Mutating an antibody against a Cytobacillus DUF5082 protein

The target is a DUF5082 domain-containing protein from Cytobacillus: MSISYYTALLQQKKNELARLHTCNGQLEGTQQEFSHYRRTVLQPELTPHTWHGQNANEFEQKRESMLSSYDDLQGNQFNQVFNSLQNKMQSLQSEIQSIQQTISYLEAQERAKNQK

The starting antibody Fv, with heavy and light chains each numbered sequentially: VH: EVQLVESGGGLVQPGGSLRLSCATSGFTFSEYFMSWVRQPPGKALEWLGFILDADNDDTTEYSASVKGRFSISRDNSQSILYLQMNTLRAEDSATYYCARNDTDLMTIVYWGQGTSVTVSS VL: DIVMTQSPSSLAVSAGEKVTMSCKSSQSIIFPFYGKALLAWYQQKPGQSPKLLIYWQSNRNSGVPDRFTGSGSGTDFTLTINGVQAEDLAVYYCKQYLDLPTFGGGTKLELK

The predicted pose of the binder on its target:
Amino acid sequence: MSISYYTALLQQKKNELARLHTCNGQLEGTQQEFSHYRRTVLQPELTPHTWHGQNANEFEQKRESMLSSYDDLQGNQFNQVFNSLQNKMQSLQSEIQSIQQTISYLEAQERAKNQK
Amino acid sequence: EVQLVESGGGLVQPGGSLRLSCATSGFTFSEYFMSWVRQPPGKALEWLGFILDADNDDTTEYSASVKGRFSISRDNSQSILYLQMNTLRAEDSATYYCARNDTDLMTIVYWGQGTSVTVSS
Amino acid sequence: DIVMTQSPSSLAVSAGEKVTMSCKSSQSIIFPFYGKALLAWYQQKPGQSPKLLIYWQSNRNSGVPDRFTGSGSGTDFTLTINGVQAEDLAVYYCKQYLDLPTFGGGTKLELK
């Protein structure tokens, strides 16, 4: 394909990368909200002076179960989506570099043709 | 479903002109690069030219065999690709294919069924 | 222009056999990112439009059976059909697309 084609392709790839950067920022914001909600679940702290007995033990068991669910979501599910997105962004950056190098190659080929 | 349907082929005299159309559907036409390819009866495929997307001003480029005689254009509002063929010669007799370039694969993936052009006196 | 030369021009084989056909470019068509050539293989059955089999030298297009394999190095490329079937009767074209695209002359596959 011509230099004009690769220049247009390069622009399409850069536009896609920009959209993925926006998507990544939105996901980071959502993850920060989940981390905030996790800290909220830790309050109030139960101490020997505030609450005792079987009802306090059941509350702590529910709190621990809730924290485990939050940690699974943040540690497993968010990370899978982040890894997929970041892999796409890295691949796209590498494609952009290869297209730029291909443009340089074609420019050199055109100079060689014009000198013959 | 991606569809490309060529029309406008037929018999034409040498030195004449003909305009081929390619009606497209199933994708956002203005965002895709498009190509024309021809195949003379019993012979190999020959790429003729491309047209870029709307964001690149529908820029065109042509093979040396047709440059100056053929013109590619598109109507992005109607999703139609065109090939204007002028100063036709006997060697232009072929089946003409409309084709969509996919940027992920960087090549032609979808082809129309073709329309036949015969240049004869 | 980059000239693509295919060989043989035709061949005939029995179903189940392995088929190899050659495509050679007049100069390197390497895509720097992958270290692979910008080379495609198309299948054209009688009376039909071409169908993309292989892109980037060796990547199978979606829906293409794994008996089709593309390989090569620099300027020498091979399409292999491992276990030819009756439905594989076609002409096969290679195409470079590093520069303005050019097709090879084709290899016609016939079954005995």
């Amino acid at each position: 394909m011509s230099i004009s084609y690769y220049t247009a392709l390069l622009q399409q790839k850069k536009n896609e990368l920009a959209r993925l950067h926006t998507c990544n920022g939105q996901l980071e914001g959502t993850q920060q909200e989940f981390s905030h909600y996790r800290r909220t679940v830790l309050q109030p702290e139960l101490t020997p002076h505030t609450w005792h007995g079987q009802n306090a033990n059941e509350f702590e068991q529910k709190r621990e179960s809730m924290l485990s669910s939050y940690d699974d979501l943040q540690g497993n599910q968010f990370n899978q989506v982040f890894n997929s997105l970041q892999n796409k962004m890295q691949s796209l950056q590498s494609e952009i570099q290869s297209i730029q190098q291909t443009i340089s190659y074609l420019e050199a080929q055109e100079r060689a043709k014009n000198q013959k | 479903e991606v569809q490309l349907v060529e029309s406008g082929g037929g018999l034409v005299q040498p030195g004449g002109s003909l305009r081929l159309s390619c009606a497209t559907s199933g994708f956002t036409f203005s965002e895709y690069f498009m190509s024309w390819v021809r195949q003379p009866p019993g012979k190999a495929l020959e790429w003729l030219g491309f047209i870029l997307d709307a964001d690149n001003d529908d820029t065109t480029e042509y093979s040396a065999s047709v440059k100056g005689r053929f013109s590619i254009s598109r109507d992005n509002s109607q999703s139609i690709l065109y090939l204007q063929m002028n100063t036709l010669r006997a060697e232009d007799s072929a089946t003409y294919y409309c084709a969509r370039n996919d940027t992920d694969l960087m090549t032609i993936v979808y082809w129309g069924q073709g329309t036949s052009v015969t240049v004869s006196s | 222009d980059i000239v693509m030369t295919q060989s043989p021009s035709s061949l005939a084989v029995s179903a189940g056999e392995k088929v190899t056909m050659s495509c050679k470019s007049s100069q390197s068509i390497i895509f720097p990112f992958y270290g692979k050539a910008l080379l495609a293989w198309y299948q054209q059955k009688p009376g039909q439009s071409p169908k993309l089999l292989i892109y980037w030298q060796s990547n199978r297009n979606s829906g293409v059976p794994d008996r089709f394999t593309g390989s090569g190095s620099g300027t020498d490329f091979t399409l292999t059909i491992n276990g030819v079937q009756a439905e594989d009767l076609a002409v096969y074209y290679c195409k470079q697309y590093l520069d303005l695209p050019t097709f090879g002359g084709g290899t016609k596959l016939e079954l005995k």

None of these binders was made or tested, so every structure and binding effect here is a prediction.

The first candidate is heavy Phe50Tyr/Thr103Val with light Ser28Leu/Phe31Ser, and it is predicted to impair binding. Heavy Tyr50 still sits against target Met1 and Tyr5 and adds a hydrogen bond to Ser2, but heavy Glu61 loses its own bond to that serine. In CDR-L1, light Ser31 trades the phenylalanine's packing on target Ser98 for a hydrogen bond to Thr102. The new polar contacts may not repay the lost ring. The starting design remains the baseline.

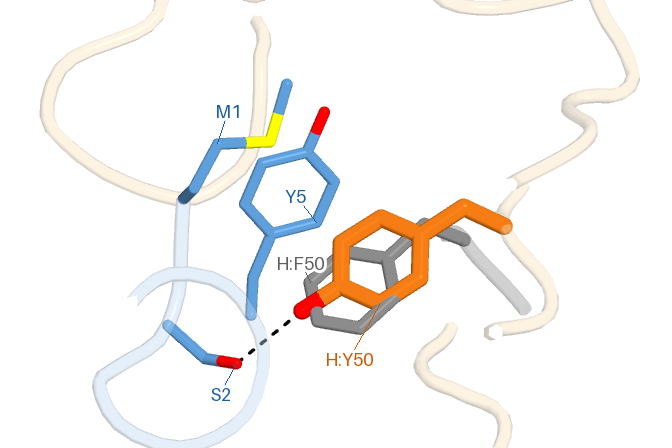
Heavy Phe50Tyr beside target Met1, Ser2 and Tyr5, with the old side chain in gray, the new one in orange and target residues in blue. Each close-up shows one of several predicted models, with close polar atoms joined by dashes; only those that persist from model to model count as bonds in the text.

What heavy Phe33Tyr with light Pro32Arg/Asp99Gly/Pro101Leu does is sharply reduce predicted binding. The model cannot place this candidate reliably, so there are no new contacts to read. Replacing two prolines and adding a glycine could loosen the light loops, which held target Met1 through light Asp99 and Pro101.

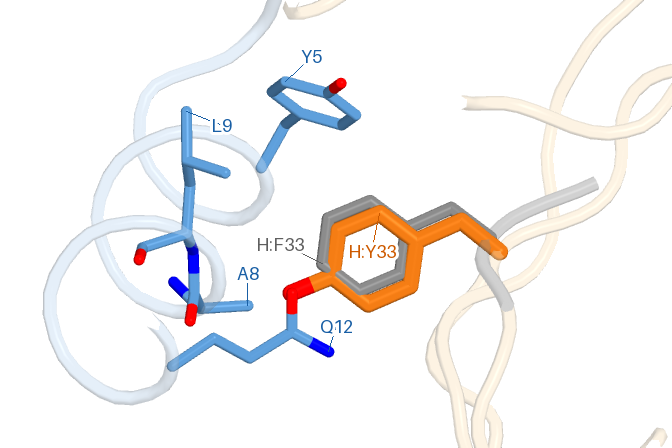
Heavy Phe33Tyr with target Tyr5, Ala8, Leu9 and Gln12.

The heavy Phe33Tyr/Leu52Tyr/Asp53Ser and light Phe33Gly variant is a weaker predicted binder than the baseline. In CDR-H1, heavy Phe33 lay across target Tyr5, Ala8, Leu9 and Gln12, whereas the tyrosine keeps only Tyr5. Heavy Tyr52 adds hydrogen bonds to target Ser2 and the Tyr5 backbone, but heavy Glu31 and the shortened heavy Ser53 no longer bond to target Gln12.

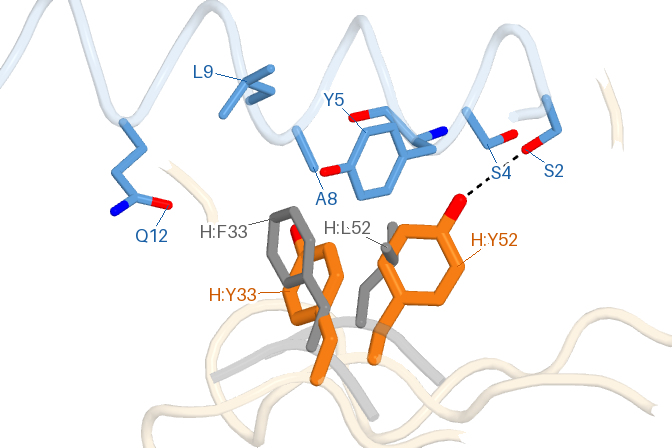
Heavy Leu52Tyr/Phe33Tyr with target Ser2, Ser4, Tyr5, Ala8, Leu9 and Gln12.

Heavy Phe50Ile/Thr103Ile with light Phe31Met/Phe33Leu is flagged for a large predicted loss of affinity. No trustworthy pose emerges. Three aromatic rings go at once, including those against target Met1, Tyr5 and Ser98, which suggests that hydrophobicity alone may not replace their flat shape.

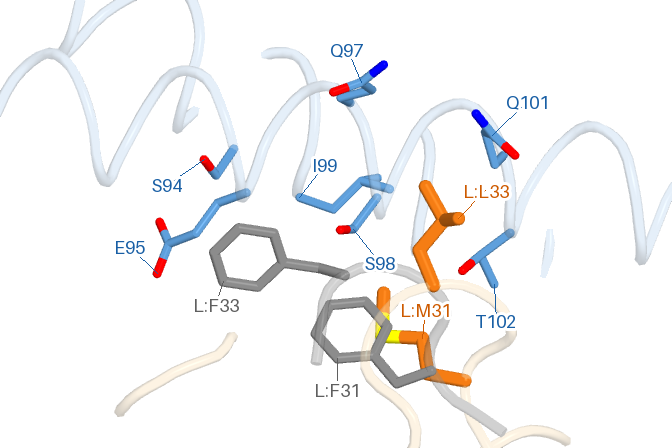
Light Phe31Met/Phe33Leu near target Ser94, Glu95, Ser98, Ile99 and Thr102.

The light Pro32Ser/Phe33Tyr/Leu98Phe variant seems, in the model, to bind less strongly than the baseline. Light Tyr33 bonds to target Gln97 and rests on Ser98 and Gln101, but the backbone hydrogen bond to Ser98 is gone. In CDR-L3, light Phe98 keeps the backbone bond to target Tyr6 and drops the one to Met1. Those lost main-chain anchors may be the cost.

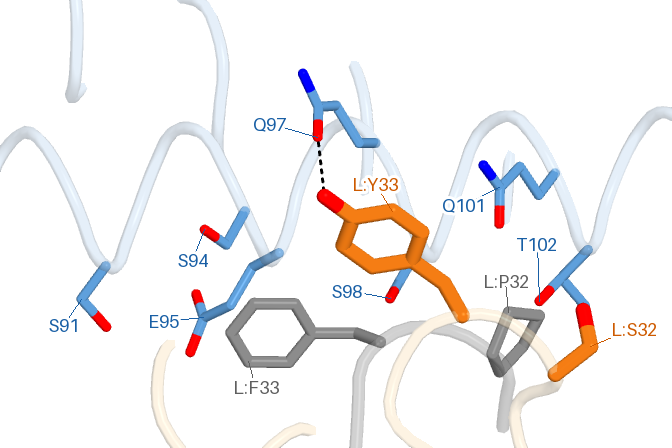
Light Phe33Tyr/Pro32Ser near target Gln97, Ser98, Gln101 and Thr102.

For light Phe33Leu/Tyr97Arg/Leu98Tyr/Leu100Asn, the predicted outcome is essentially no change. Light Arg97 and Asn100 both hydrogen-bond to target Ser2, and light Tyr98 reaches target Thr102 and Tyr105. Against that, light 98 loses its backbone bond to target Met1, and heavy Asp104 ends up near target Glu95, a like charge. Gains and losses may cancel, and the baseline stays.

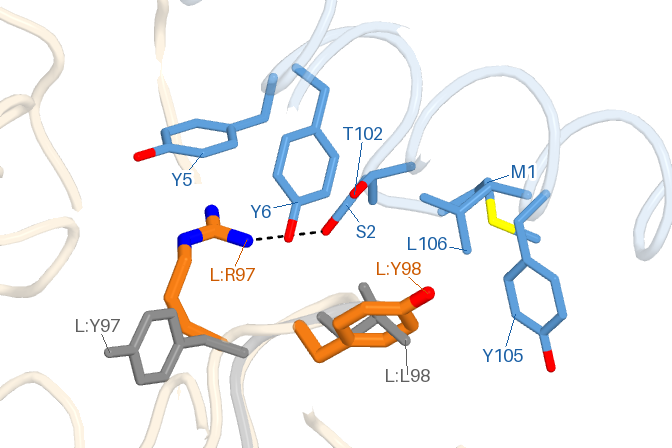
Light Leu98Tyr/Tyr97Arg among target Met1, Ser2, Tyr5, Tyr6, Thr102 and Tyr105.

Next comes light Pro32Ala/Leu38Asn/Leu98Phe, which is predicted to weaken binding. Light Asn38 finds a hydrogen bond to target Tyr6, and light Phe98 spreads over target Thr102, Tyr105 and Leu106. However, target Met1 loses its backbone bond to light 98 and its packing with heavy Phe50 and light Pro101. A disturbed grip on the target's N-terminus is a plausible cause.

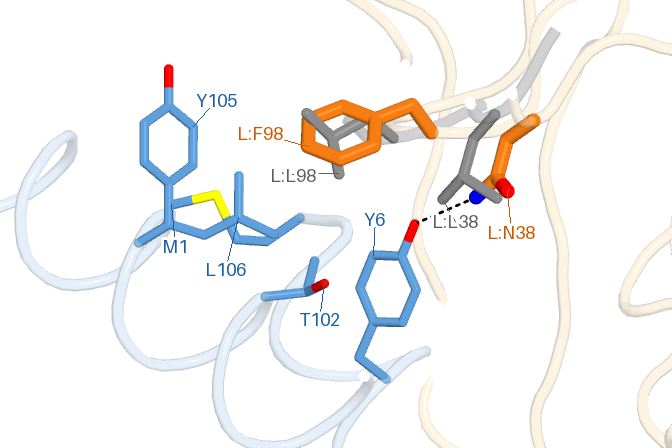
Light Leu98Phe/Leu38Asn with target Met1, Tyr6, Thr102, Tyr105 and Leu106.

Heavy Phe33Lys with light Ser28Asp/Phe33Glu/Leu100Phe greatly reduces predicted binding. The docking is too uncertain to interpret. The lysine would put a charge on the largely nonpolar patch of target Tyr5, Ala8 and Leu9, and light Glu33 could sit near target Glu95. Either might be unfavorable.

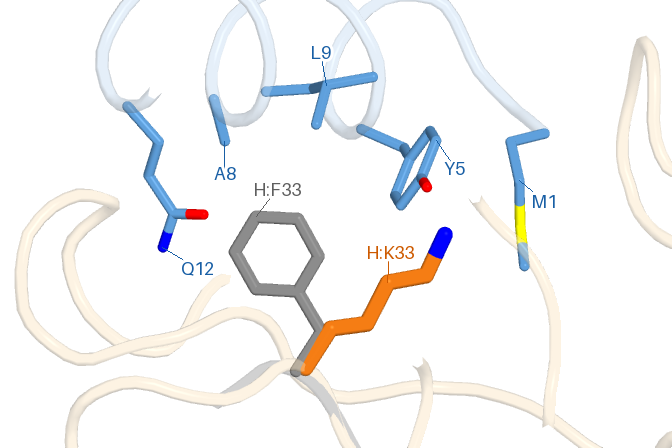
Heavy Phe33Lys, with the variant laid onto the baseline pose, near target Met1, Tyr5, Ala8, Leu9 and Gln12.

Set against the baseline, heavy Thr103Met with light Ser28Phe/Tyr97Arg/Asp99Val is a weaker predicted binder. In CDR-H3, heavy Met103 touches the same target Leu9 and Gln12 as the threonine did, and light Phe28 makes no lasting contact. Light Arg97 again bonds to target Ser2. Light Val99 gives up a backbone bond to target Met1, which also slips away from heavy Phe50 and light Pro101, so the N-terminus may again be the problem.

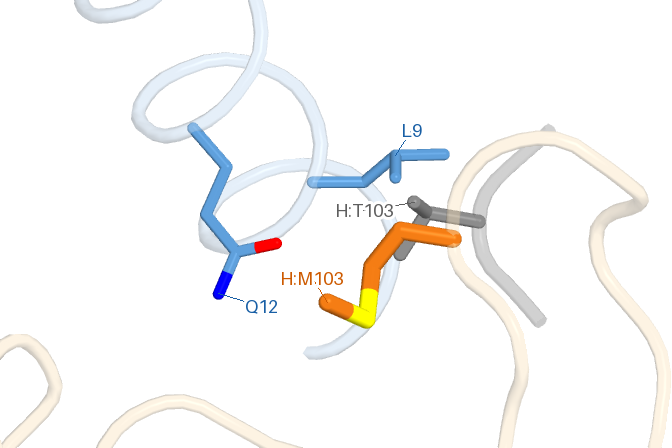
Heavy Thr103Met beside target Leu9 and Gln12.

Heavy Phe33Tyr/Ile108Asp with light Leu98Phe is flagged for a predicted affinity gain. This time light Phe98 covers target Thr102 and Tyr105 while keeping its backbone bonds to both Met1 and Tyr6. Heavy Tyr33 narrows to target Tyr5, and heavy Asn101 now packs against that ring and hydrogen-bonds to it. Heavy Glu31 and Asp53 release target Gln12, evidently a tolerable loss, and heavy Asp108 has no stable contact. Both aromatic mutations also appeared in weaker candidates, so context seems to matter. All three mutations enter the baseline.

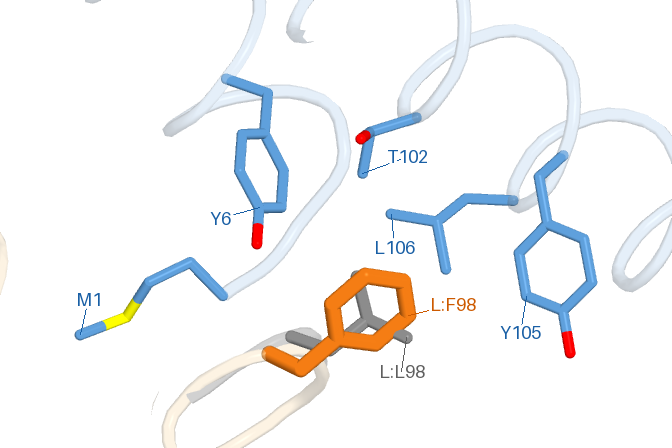
Light Leu98Phe with target Met1, Tyr6, Thr102, Tyr105 and Leu106.

Heavy Glu31Asp with light Phe33Ala/Gln57Ala/Pro101Ile appears to bind more strongly than this new baseline in the prediction. Light Phe33 lay along target Ser91, Ser94 and Glu95, while the alanine tucks against Ile99 and keeps the backbone bond to Ser98. Light Phe31 moves off target Ser98 and onto Tyr6 and Leu9, so the smaller neighbor may let it settle into a more hydrophobic site. Light Ile101 inherits the proline's contact with target Met1, and the other two mutations stay clear of the target. All four carry forward.

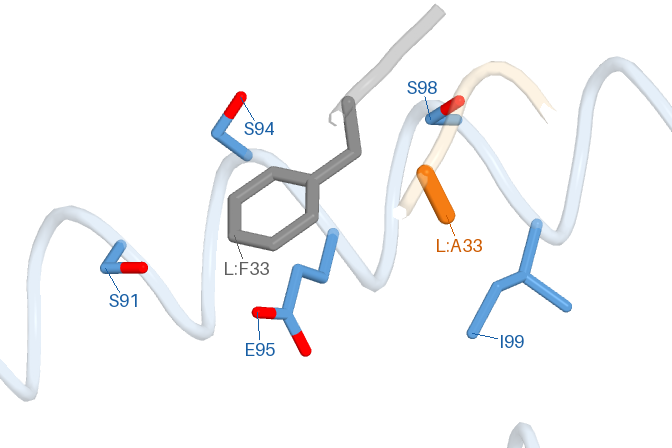
Light Phe33Ala with target Ser91, Ser94, Glu95, Ser98 and Ile99.

The predicted result of heavy Leu52Arg with light Phe98Leu/Asp99Asn/Leu100Phe is a large loss. The model settles on no dependable pose. The candidate removes the ring on target Thr102, puts a charge where heavy Leu52 met target Ser4 and Tyr5, and enlarges light 100, whose backbone bonded to target Met1. The effects cannot be separated.

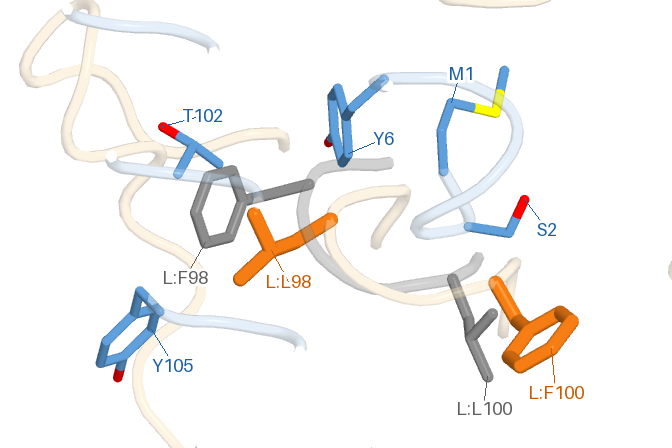
Light Phe98Leu/Leu100Phe near target Met1, Ser2, Tyr6, Thr102 and Tyr105.

Here the model is given heavy Asn101Trp with light Tyr34Asp/Tyr97Phe/Leu100Ala, and predicted binding is badly impaired. Heavy Trp101 keeps both the hydrogen bond and the packing with target Tyr5. Light Asp34, though, abandons the tyrosine's contacts with target Lys13 and Glu95, and light 97 and 100 both lose their backbone bonds to target Met1. The visible damage is mostly on the light side.

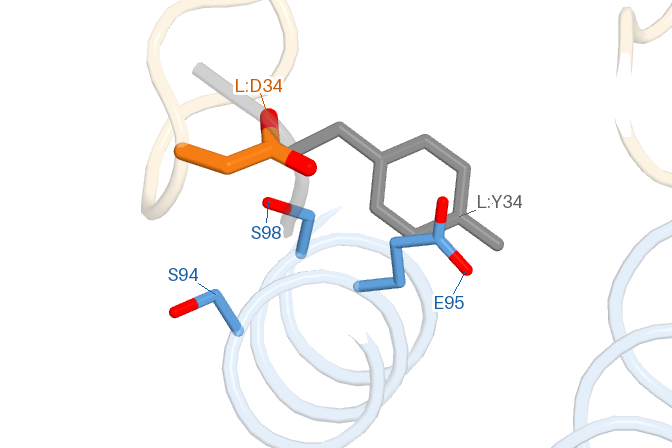
Light Tyr34Asp, with the old binder laid onto the new pose, near target Ser94, Glu95 and Ser98.

Heavy Asp53Asn/Asn101Ile/Leu105Met lowers predicted binding. Heavy 53 and 105 have no persistent target contact before or after, which makes heavy 101 the likeliest cause. Isoleucine cannot supply the asparagine's side-chain hydrogen bond, and it only grazes target Tyr5. Light Ala33 and Tyr34 also lose packing on target Ile99 and Lys13, respectively.

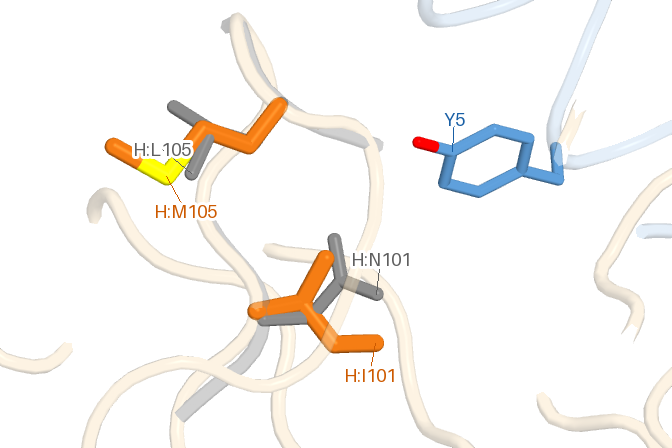
Heavy Asn101Ile/Leu105Met, with the old binder laid onto the new pose, near target Tyr5.

The heavy Leu52Tyr and light Phe31His/Tyr97Phe variant is a far weaker predicted binder than the baseline. Light Phe31 nestled among target Tyr6, Leu9, Ile99 and Thr102. The histidine hydrogen-bonds to Tyr6 and Thr102 but leaves the two aliphatic residues, probably a poor trade in such an oily site. Heavy Tyr52 adds contact with target Ala8 and the Tyr5 backbone, yet the pose shifts and heavy Met106 comes off target Tyr5.

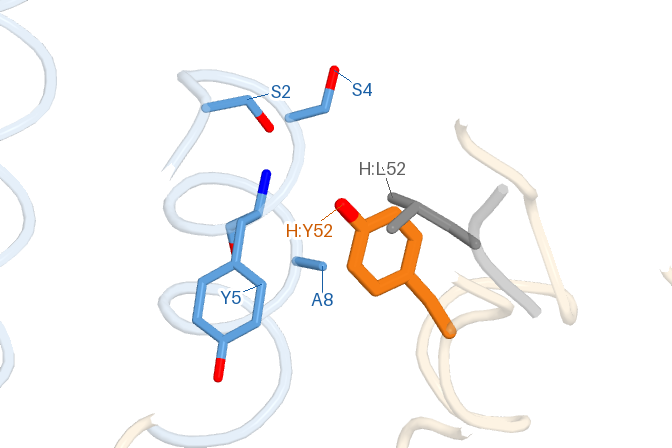
Heavy Leu52Tyr beside target Ser2, Ser4, Tyr5 and Ala8.

Heavy Asn56Phe/Asn101Ser/Thr103Val with light Ala33Tyr is flagged for a steep predicted drop in affinity. Heavy Phe56 gains packing on target Ala8, and light Tyr33 bonds to target Lys13 and Glu95 but loses the backbone bond to Ser98. Heavy Ser101, probably too short, no longer holds target Tyr5. Heavy Phe50 leaves that ring too, and heavy Met106 leaves target Leu9, so the new contacts seem to come at the expense of central ones.

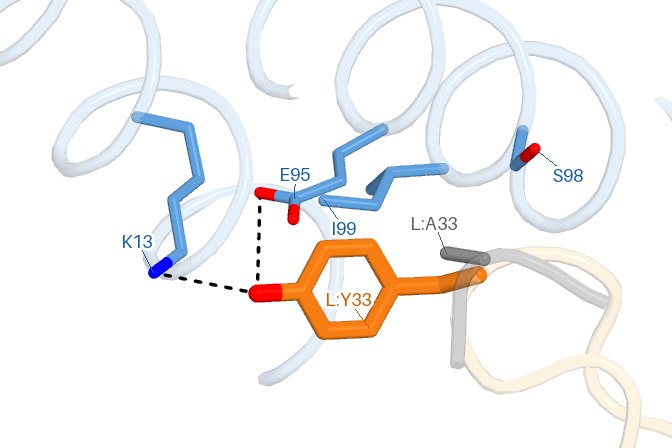
Light Ala33Tyr with target Lys13, Glu95, Ser98 and Ile99.

The best design overall carries heavy Glu31Asp/Phe33Tyr/Ile108Asp and light Phe33Ala/Gln57Ala/Leu98Phe/Pro101Ile. It is predicted to bind far better than the start, with a confidently modeled interface: VH: EVQLVESGGGLVQPGGSLRLSCATSGFTFSDYYMSWVRQPPGKALEWLGFILDADNDDTTEYSASVKGRFSISRDNSQSILYLQMNTLRAEDSATYYCARNDTDLMTDVYWGQGTSVTVSS VL: DIVMTQSPSSLAVSAGEKVTMSCKSSQSIIFPAYGKALLAWYQQKPGQSPKLLIYWASNRNSGVPDRFTGSGSGTDFTLTINGVQAEDLAVYYCKQYFDLITFGGGTKLELK

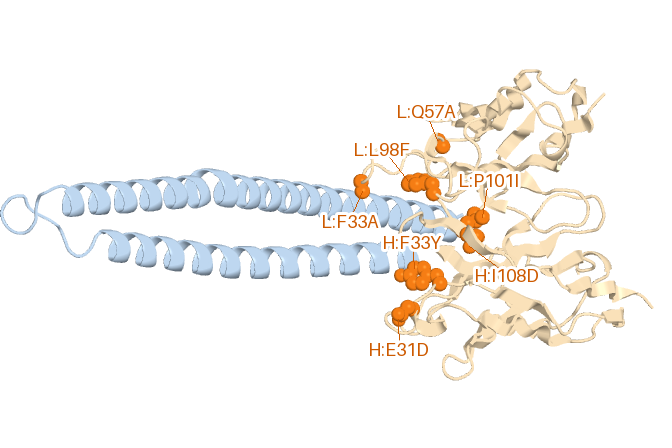
The whole final complex, with the target in pale blue, the binder in pale orange and side chains that differ from the start as orange spheres.

Since mutations always came in groups, the lessons for single positions are inferences. The predictions favor a binder that grips the target's N-terminal loop and the helix after it. Target Met1 takes backbone hydrogen bonds from light Tyr97, Phe98 and Leu100, with hydrophobic cover from heavy Phe50 and light Ile101. Target Tyr5 is surrounded by aromatic heavy Tyr33 and Phe50, aliphatic heavy Leu52 and Met106, and a hydrogen-bonding heavy Asn101.

On the light side, the predictions favor a nonpolar ring at 31 for target Tyr6, Leu9, Ile99 and Thr102, and a small alanine at 33 that preserves the backbone bond to target Ser98. They also favor a tyrosine at light 34 for target Lys13 and Glu95, and a phenylalanine at light 98 against target Thr102. At the edge, light Asp1 forms a salt bridge with target Lys113.

The changes to avoid, by these predictions, are charges against the target Tyr5 patch, larger residues at heavy 52, and replacements for heavy Phe50, heavy Asn101 or light Phe31. Extra side-chain hydrogen bonds bring no predicted gain when they come with a looser hold on target Met1 or Tyr5.